Researcher: The target is the head-tail adaptor protein: MRTNGTFEYKPVGSVQTDPKTGFAIPNDKAPFLQGCECQIDKSIPAKQVVGTDGQIYAYTYDVFIPKYFDGVLAIGCTVRITSEDGGIDEFVVSGVDNMNRKYIEIWG

The starting antibody Fv, numbered sequentially along each chain, is: VH: QVQLQESGPGLVKPSETLSLTCAVSGHSISSLSLGGWIRQPPGRGLEWIGSIYRTGTTYTNPSLKSRATISVDTSKNQFSLKLNSVTAADTAVYYCARRGRLITAMAYWGQGTLVTVSS VL: DIQLTQSPSFLSASVGDRVTIICRASQGINKMLAWYQQKPGKAPKLLIYAASRLYSGVPSRFSGSGSGTEFTLTISSLQPEDFATYYCQQSLTYSLTFGQGTKVEIK

Predicted structure:
């Protein structure tokens, strides 16, 4: 698999606790988890798709991740991508296709 | 065939700084992580010290966070560990290691170097 | 931090035995677990990554399984060169942790 960047992610509904308070850490404050190298495709202008709920979602990034990556990627995860040219961006996963044998595809 | 080799003093006095360098040679695989440091006190288990990534970001074992600094010299293909204010408890074999391609596990290890903290 | 506990800490076995080592995580780590073998005086060697995937050059008698919080390393028929200490390691978070090790000795 040819790669041009890396990703990190926050799983939806992460159950991490603040050791000082004992309360769940809000997902927006949870630390990013380790990802791997990936292929990042950027769309300009952003593409539009109709979700399963009937709402229109726009996405800019289509990210291809090696199939043997065993982390859990789901709709609602926050993903941070870093391209080889140094660009950094974040998105919330709008869709996941993990039926391909070679890669996991996420977009948002 | 990535190869890693640790270097640095084998004896360090208490309260001083332990300083080690890992030289990386062979085929350089594109990797998110440049490498990391793991230590093993004699007869004991493995303890991760910290890792440094291509972006310059470092992550350090919380128990060592105030004392450990990891840095990189990309022109020499080297990364380094400094551990301040050492005590006898820091006596260990120190390994450098690097992730394999597209995985999070440490596939490449140096041979290790014993560092003894003694007056 | 995510703590890993191995069991047993020590085992005696004979050549040809089937050996099973368990690693338990203090919270779910999906399949982000690796197994290493270490012989005295040597650096650890990677055996298994992603809980169940055999690293290149590792004999097929080694296998891994598990997900979430419980993982196993199995050696289907122990060989003389397999007497070593085995460590599990999680890599879900950037704060990596190792199990305490399992020493496999000749009976």
């Amino acid at each position: 698999m040819r790669t041009n960047g890396t990703f990190e992610y926050k799983p939806v509904g992460s159950v991490q606790t603040d050791p000082k308070t004992g309360f769940a850490i809000p997902n927006d404050k949870a630390p990013f988890l380790q990802g791997c190298e990936c292929q990042i495709d950027k769309s300009i202008p952003a593409k539009q798709v109709v979700g399963t709920d009937g709402q229109i979602y726009a996405y800019t990034y289509d990210v291809f991740i090696p199939k043997y990556f065993d982390g859990v990627l789901a709709i609602g995860c926050t993903v941070r991508i870093t391209s080889e040219d140094g660009g950094i961006d974040e998105f919330v996963v709008s869709g996941v296709d993990n039926m391909n044998r070679k890669y996991i595809e996420i977009w948002g | 065939q990535v190869q890693l080799q640790e270097s640095g003093p084998g004896l360090v006095k208490p309260s001083e700084t332990l300083s080690l360098t890992c030289a990386v040679s062979g085929h350089s695989i594109s990797s998110l992580s440049l490498g990391g440091w793991i230590r093993q006190p004699p007869g004991r288990g493995l303890e991760w010290i910290g890792s440094i990534y291509r972006t310059g970001t470092t992550y350090t074992n919380p128990s060592l966070k105030s004392r450990a600094t990891i840095s990189v010299d990309t022109s020499k293909n080297q990364f380094s560990l400094k551990l301040n204010s050492v005590t006898a408890a820091d006596t260990a074999v120190y390994y450098c290691a690097r992730r394999g391609r597209l995985i999070t596990a440490m596939a490449y290890w140096g041979q290790g170097t014993l560092v003894t903290v003694s007056s | 931090d995510i703590q890993l506990t191995q069991s047993p800490s020590f085992l005696s076995a004979s050549v040809g035995d089937r050996v099973t080592i368990i690693c338990r995580a203090s919270q779910g780590i999906n399949k982000m677990l690796a197994w290493y073998q270490q012989k005295p005086g040597k650096a650890p060697k990677l055996l298994i990554y992603a809980a169940s995937r055999l690293y290149s050059g590792v004999p097929s008698r080694f296998s891994g399984s598990g997900s979430g919080t419980e993982f196993t390393l199995t050696i289907s028929s122990l060989q003389p060169e397999d007497f070593a200490t085995y460590y599990c390691q999680q890599s879900l978070t950037y704060s990596l942790t190792f199990g305490q090790g399992t020493k496999v000795e000749i009976k």

Modeller: All structures and binding effects discussed here are computed predictions, not measurements.

Researcher: What does light-chain R53S do?

Modeller: Predicted affinity decreases. The change replaces a long, positive side chain in CDR-L2 with a small hydroxyl group. Neither the starting design nor this candidate docks reliably, so contacts cannot explain the drop.

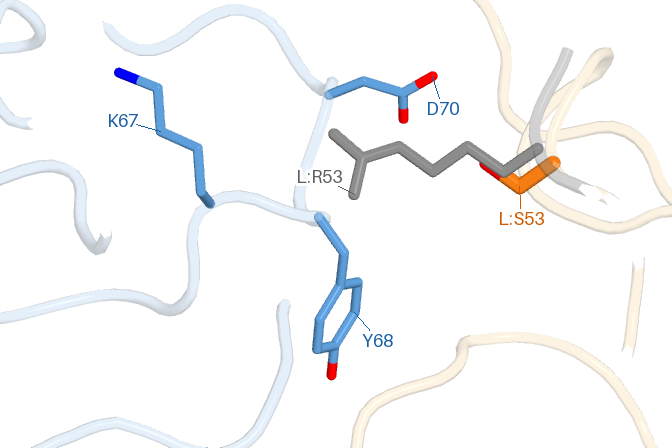
Light-chain R53S near target K67, Y68 and D70, with the old side chain gray, the new one orange and target residues blue. Only one of the repeated predictions is pictured each time, with dashes for its possible hydrogen bonds; the description keeps to bonds found in a majority of the models.

Researcher: And heavy-chain R99I, in CDR-H3?

Modeller: It comes out behind the starting design in the prediction. Isoleucine is branched and hydrophobic, without arginine's ability to form salt bridges, but the placement is too uncertain to say whether that matters here.

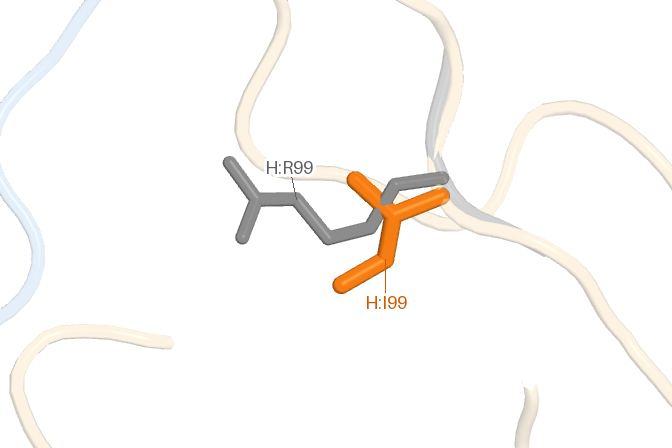
Heavy-chain R99I, with the old binder overlaid on the new pose and no target residue close enough to draw.

Researcher: How about heavy-chain S31R/L102Q?

Modeller: The pair is predicted to diminish binding. It adds bulk and charge to CDR-H1 and makes CDR-H3 more polar. The binding mode stays unresolved, and neither change can be singled out.

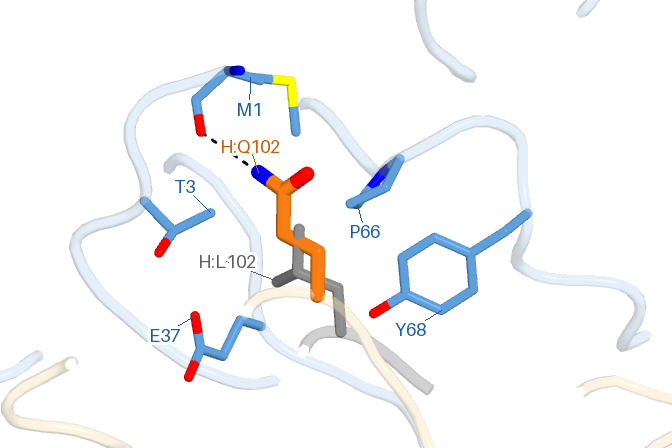
Heavy-chain L102Q with target T3, E37, P66 and Y68.

Researcher: What happens with light-chain L92V?

Modeller: This candidate ranks lower. Valine keeps this CDR-L3 position hydrophobic while shortening its reach, and neither version has dependable contacts to compare.

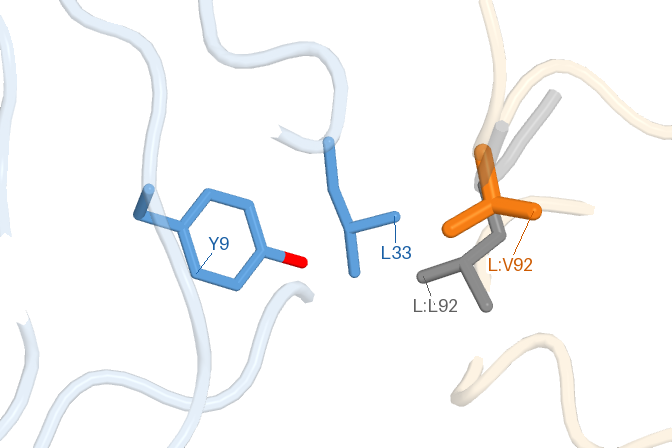
Light-chain L92V beside target Y9 and L33.

Researcher: What about heavy-chain R99F with light-chain R53N?

Modeller: Predicted binding is reduced. Positive charges in CDR-H3 and CDR-L2 give way to an aromatic ring and a neutral amide, and docking remains uncertain. As with the earlier changes at these positions, removing arginine brings no predicted benefit.

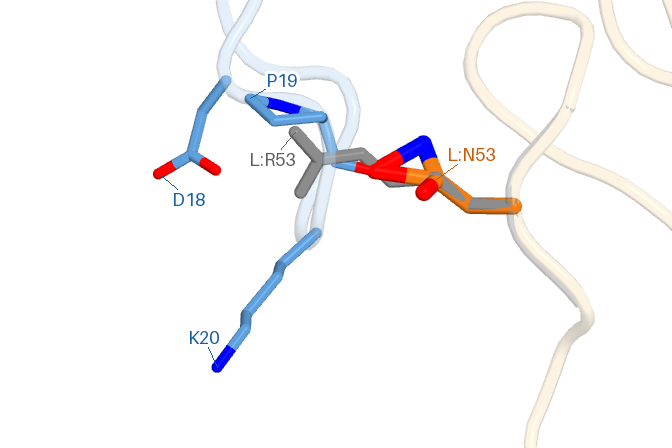
Light-chain R53N near target D18, P19 and K20, with the old binder overlaid on the new pose.

Researcher: How does light-chain S91R/T93I fare?

Modeller: It falls behind the baseline in the prediction. CDR-L3 exchanges its small hydroxyl side chains here for a long, charged one and a hydrophobic one. No trustworthy interface emerges to show why.

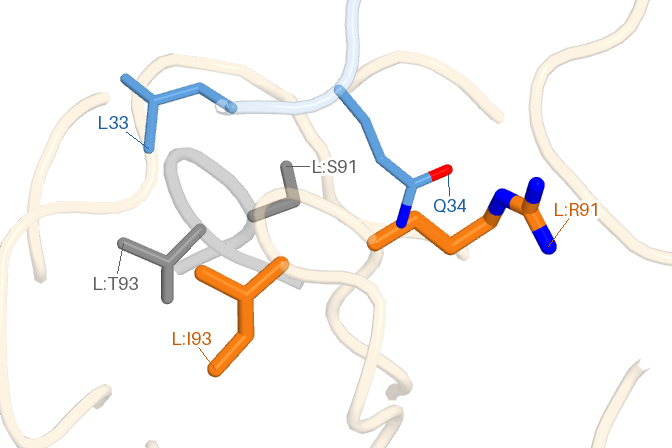
Light-chain S91R/T93I with target L33 and Q34.

Researcher: And light-chain L92K/Y94F, in the same loop?

Modeller: Predicted affinity decreases. Position 92 gains a positive charge, while 94 loses its hydroxyl but keeps its ring. Without a settled pose, their effects cannot be traced.

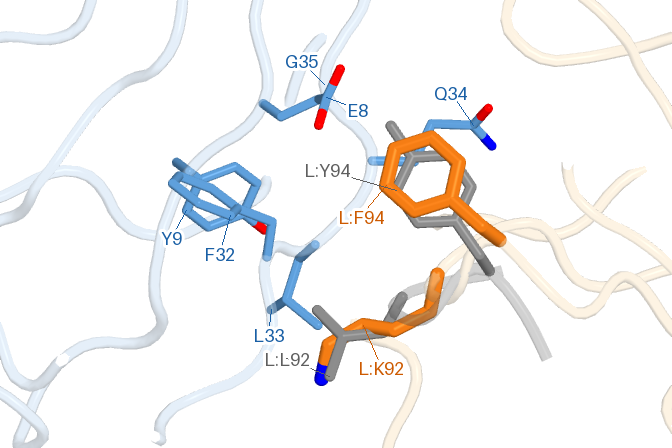
Light-chain L92K/Y94F with target E8, Y9, F32, L33, Q34 and G35.

Researcher: What does light-chain L92F give?

Modeller: It ranks lower. Phenylalanine offers a broader, flatter hydrophobic surface than leucine, yet the antibody still has no well-defined place on the target.

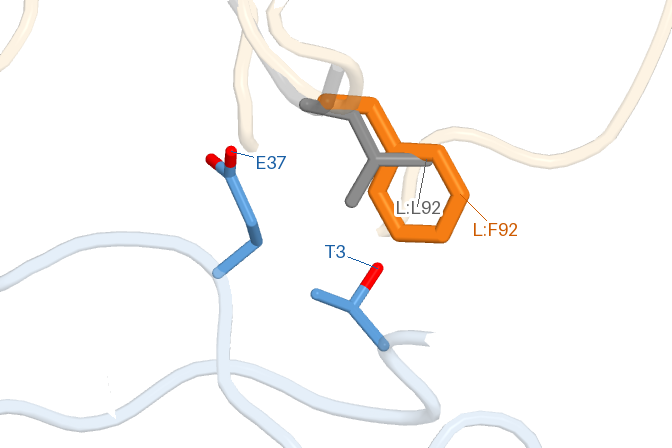
Light-chain L92F near target T3 and E37, with the old binder overlaid on the new pose.

Researcher: How about heavy-chain Y59R?

Modeller: That is predicted to diminish binding. An aromatic side chain in CDR-H2 becomes flexible and positive, with no reliable contacts before or after. The starting design remains the baseline.

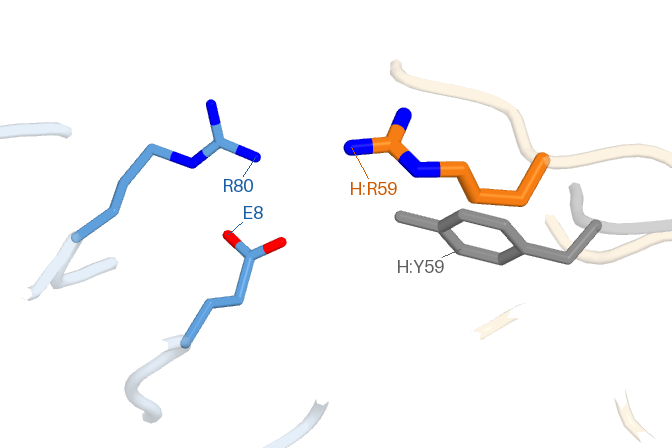
Heavy-chain Y59R near target E8 and R80.

Researcher: What happens with light-chain Y94T?

Modeller: Predicted affinity increases, and this candidate becomes the baseline. The antibody now adopts a credible pose, with T94 in CDR-L3 resting against Q34 on a target strand. Threonine is much smaller than tyrosine, so it may let the loop approach that strand more closely.

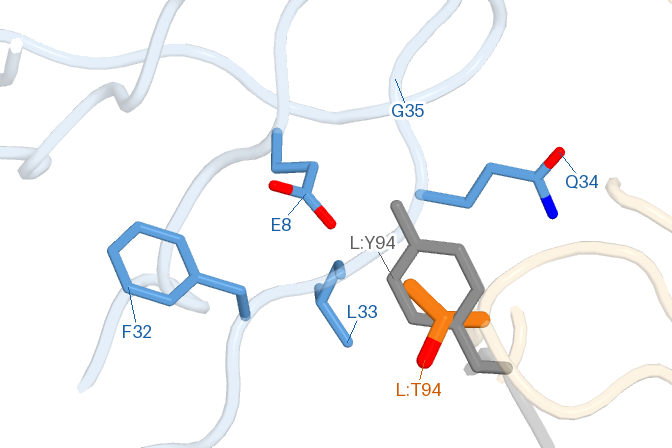
Light-chain Y94T with target E8, F32, L33, Q34 and G35.

Researcher: And light-chain L92Y on that baseline?

Modeller: It comes out far behind in the prediction. L92 lies against target L33 and forms a backbone-to-backbone hydrogen bond with target Q34. With tyrosine, the pose becomes unreliable. The larger ring may be hard to accommodate in this setting, although the contacts do not establish that.

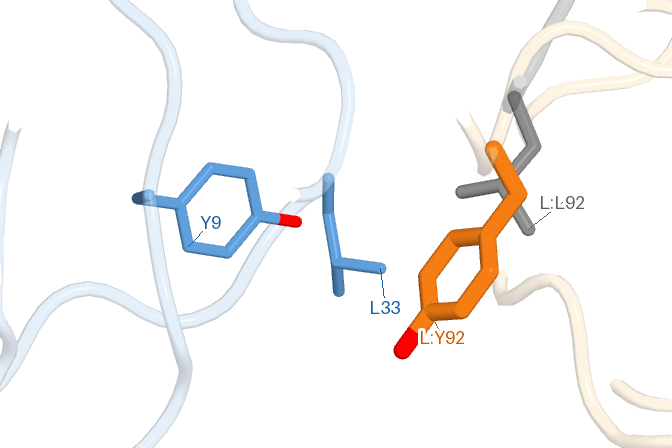
Light-chain L92Y beside target Y9 and L33.

Researcher: What about heavy-chain L102D?

Modeller: Predicted binding is reduced, so the baseline stands. L102 in CDR-H3 packs against Y68 in a target loop, a natural pairing of hydrophobic side chain and aromatic ring. Aspartate is shorter and charged, and this candidate has no dependable pose. Losing that packing may contribute.

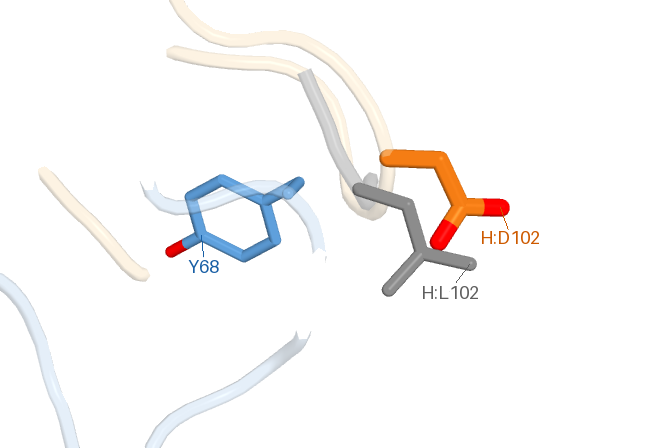
Heavy-chain L102D near target Y68, with the variant overlaid on the earlier design's pose.

Researcher: How do heavy-chain L102D and light-chain L92Y do together?

Modeller: Together they are predicted to boost binding, and both enter the baseline. Light-chain Y92 keeps leucine's packing against target L33 and the backbone hydrogen bond with Q34, while heavy-chain D102 only grazes target Y68. Elsewhere, heavy-chain L32 gains contact with target T3, and heavy-chain T55 loses its packing against T6.

Those shifts suggest a small repositioning of the antibody, but they do not explain why changes that each rank lower alone rank higher together. The predicted gain belongs to the pair.

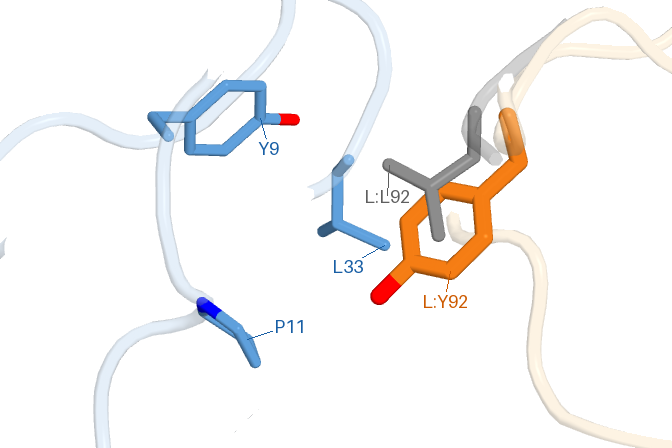
Light-chain L92Y with target Y9, P11 and L33.

Researcher: What does light-chain L96N do?

Modeller: Predicted binding is greatly improved, making this the baseline. L96 in CDR-L3 only brushes target Q34, whereas asparagine hydrogen-bonds to it. Heavy-chain Y59 also comes to pack against Q34. An amide can donate and accept hydrogen bonds, so it probably suits this glutamine better than leucine's hydrocarbon side chain does.

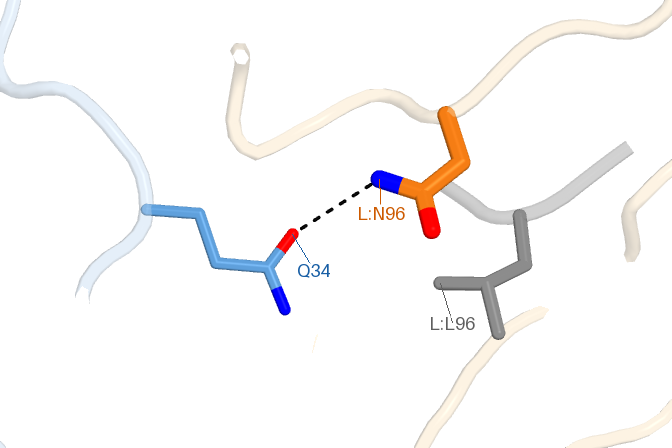
Light-chain L96N beside target Q34.

Researcher: And heavy-chain M106F with light-chain T94F?

Modeller: This candidate ranks far lower, and neither change is kept. M106 in CDR-H3 has no consistent target contact, while T94 sits against target Q34. With both phenylalanines, the pose is no longer reliable. Crowding at light-chain 94 would fit the uncertain docking of earlier designs with a ring there, but M106F could also disturb the antibody's own packing.

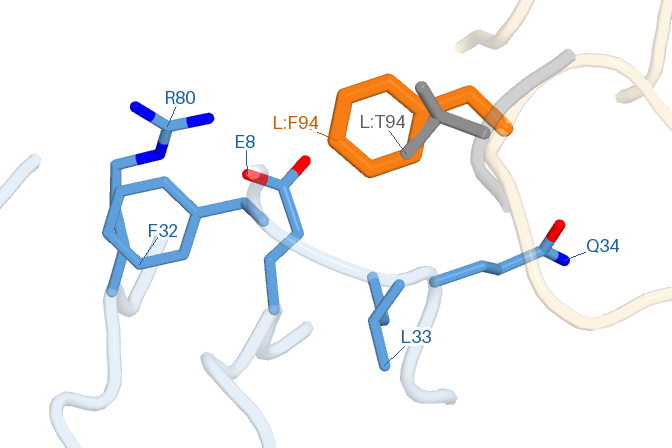
Light-chain T94F with target E8, F32, L33, Q34 and R80.

Researcher: Which design is best overall?

Modeller: The one carrying heavy-chain L102D and light-chain L92Y/Y94T/L96N. It ranks far higher than the start in the prediction, with a moderately confident interface.

Its sequence is: VH: QVQLQESGPGLVKPSETLSLTCAVSGHSISSLSLGGWIRQPPGRGLEWIGSIYRTGTTYTNPSLKSRATISVDTSKNQFSLKLNSVTAADTAVYYCARRGRDITAMAYWGQGTLVTVSS VL: DIQLTQSPSFLSASVGDRVTIICRASQGINKMLAWYQQKPGKAPKLLIYAASRLYSGVPSRFSGSGSGTEFTLTISSLQPEDFATYYCQQSYTTSNTFGQGTKVEIK

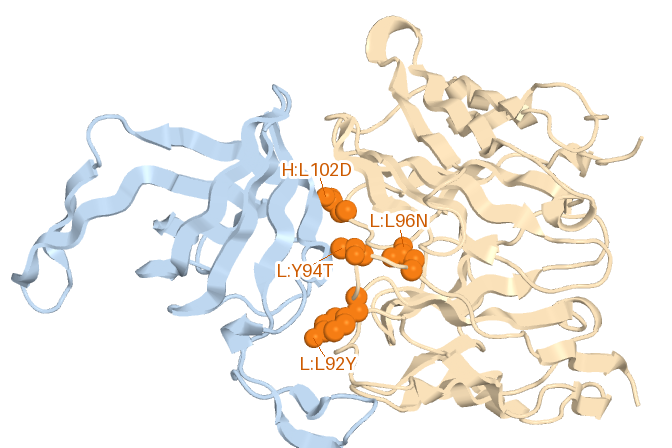
The final complex, with the target pale blue, the binder pale orange and side chains that differ from the start as orange spheres.

Researcher: What does this target want from a binder?

Modeller: The predictions favor a close, partly polar fit around target Q34. On the light chain, that means a small side chain like threonine at 94, a hydrogen-bonding amide at 96, and a residue at 92 that packs against target L33 while its backbone pairs with Q34.

Heavy-chain aromatics and hydroxyl groups cover the neighboring strands. Y53 hydrogen-bonds to target Q34 and the G35 backbone, Y59 to E8, and T57 to T6. Heavy-chain L32 and T55 add packing against target E37 and N4, respectively.

Arginines meet the target's acidic residues: heavy-chain R54 pairs with E84, heavy-chain R99 with E37, and light-chain R53 with D70. Target Y68 is held by heavy-chain R99 and T104, and light-chain M32 rests against D70. These roles come from the final model, as the changes at heavy-chain 99 and light-chain 53 all precede a reliable pose.

The predictions argue against removing those arginines, placing an aromatic ring at light-chain 94, or leaving leucine at light-chain 96. They favor light-chain Y92 and heavy-chain D102 together, but neither one introduced alone.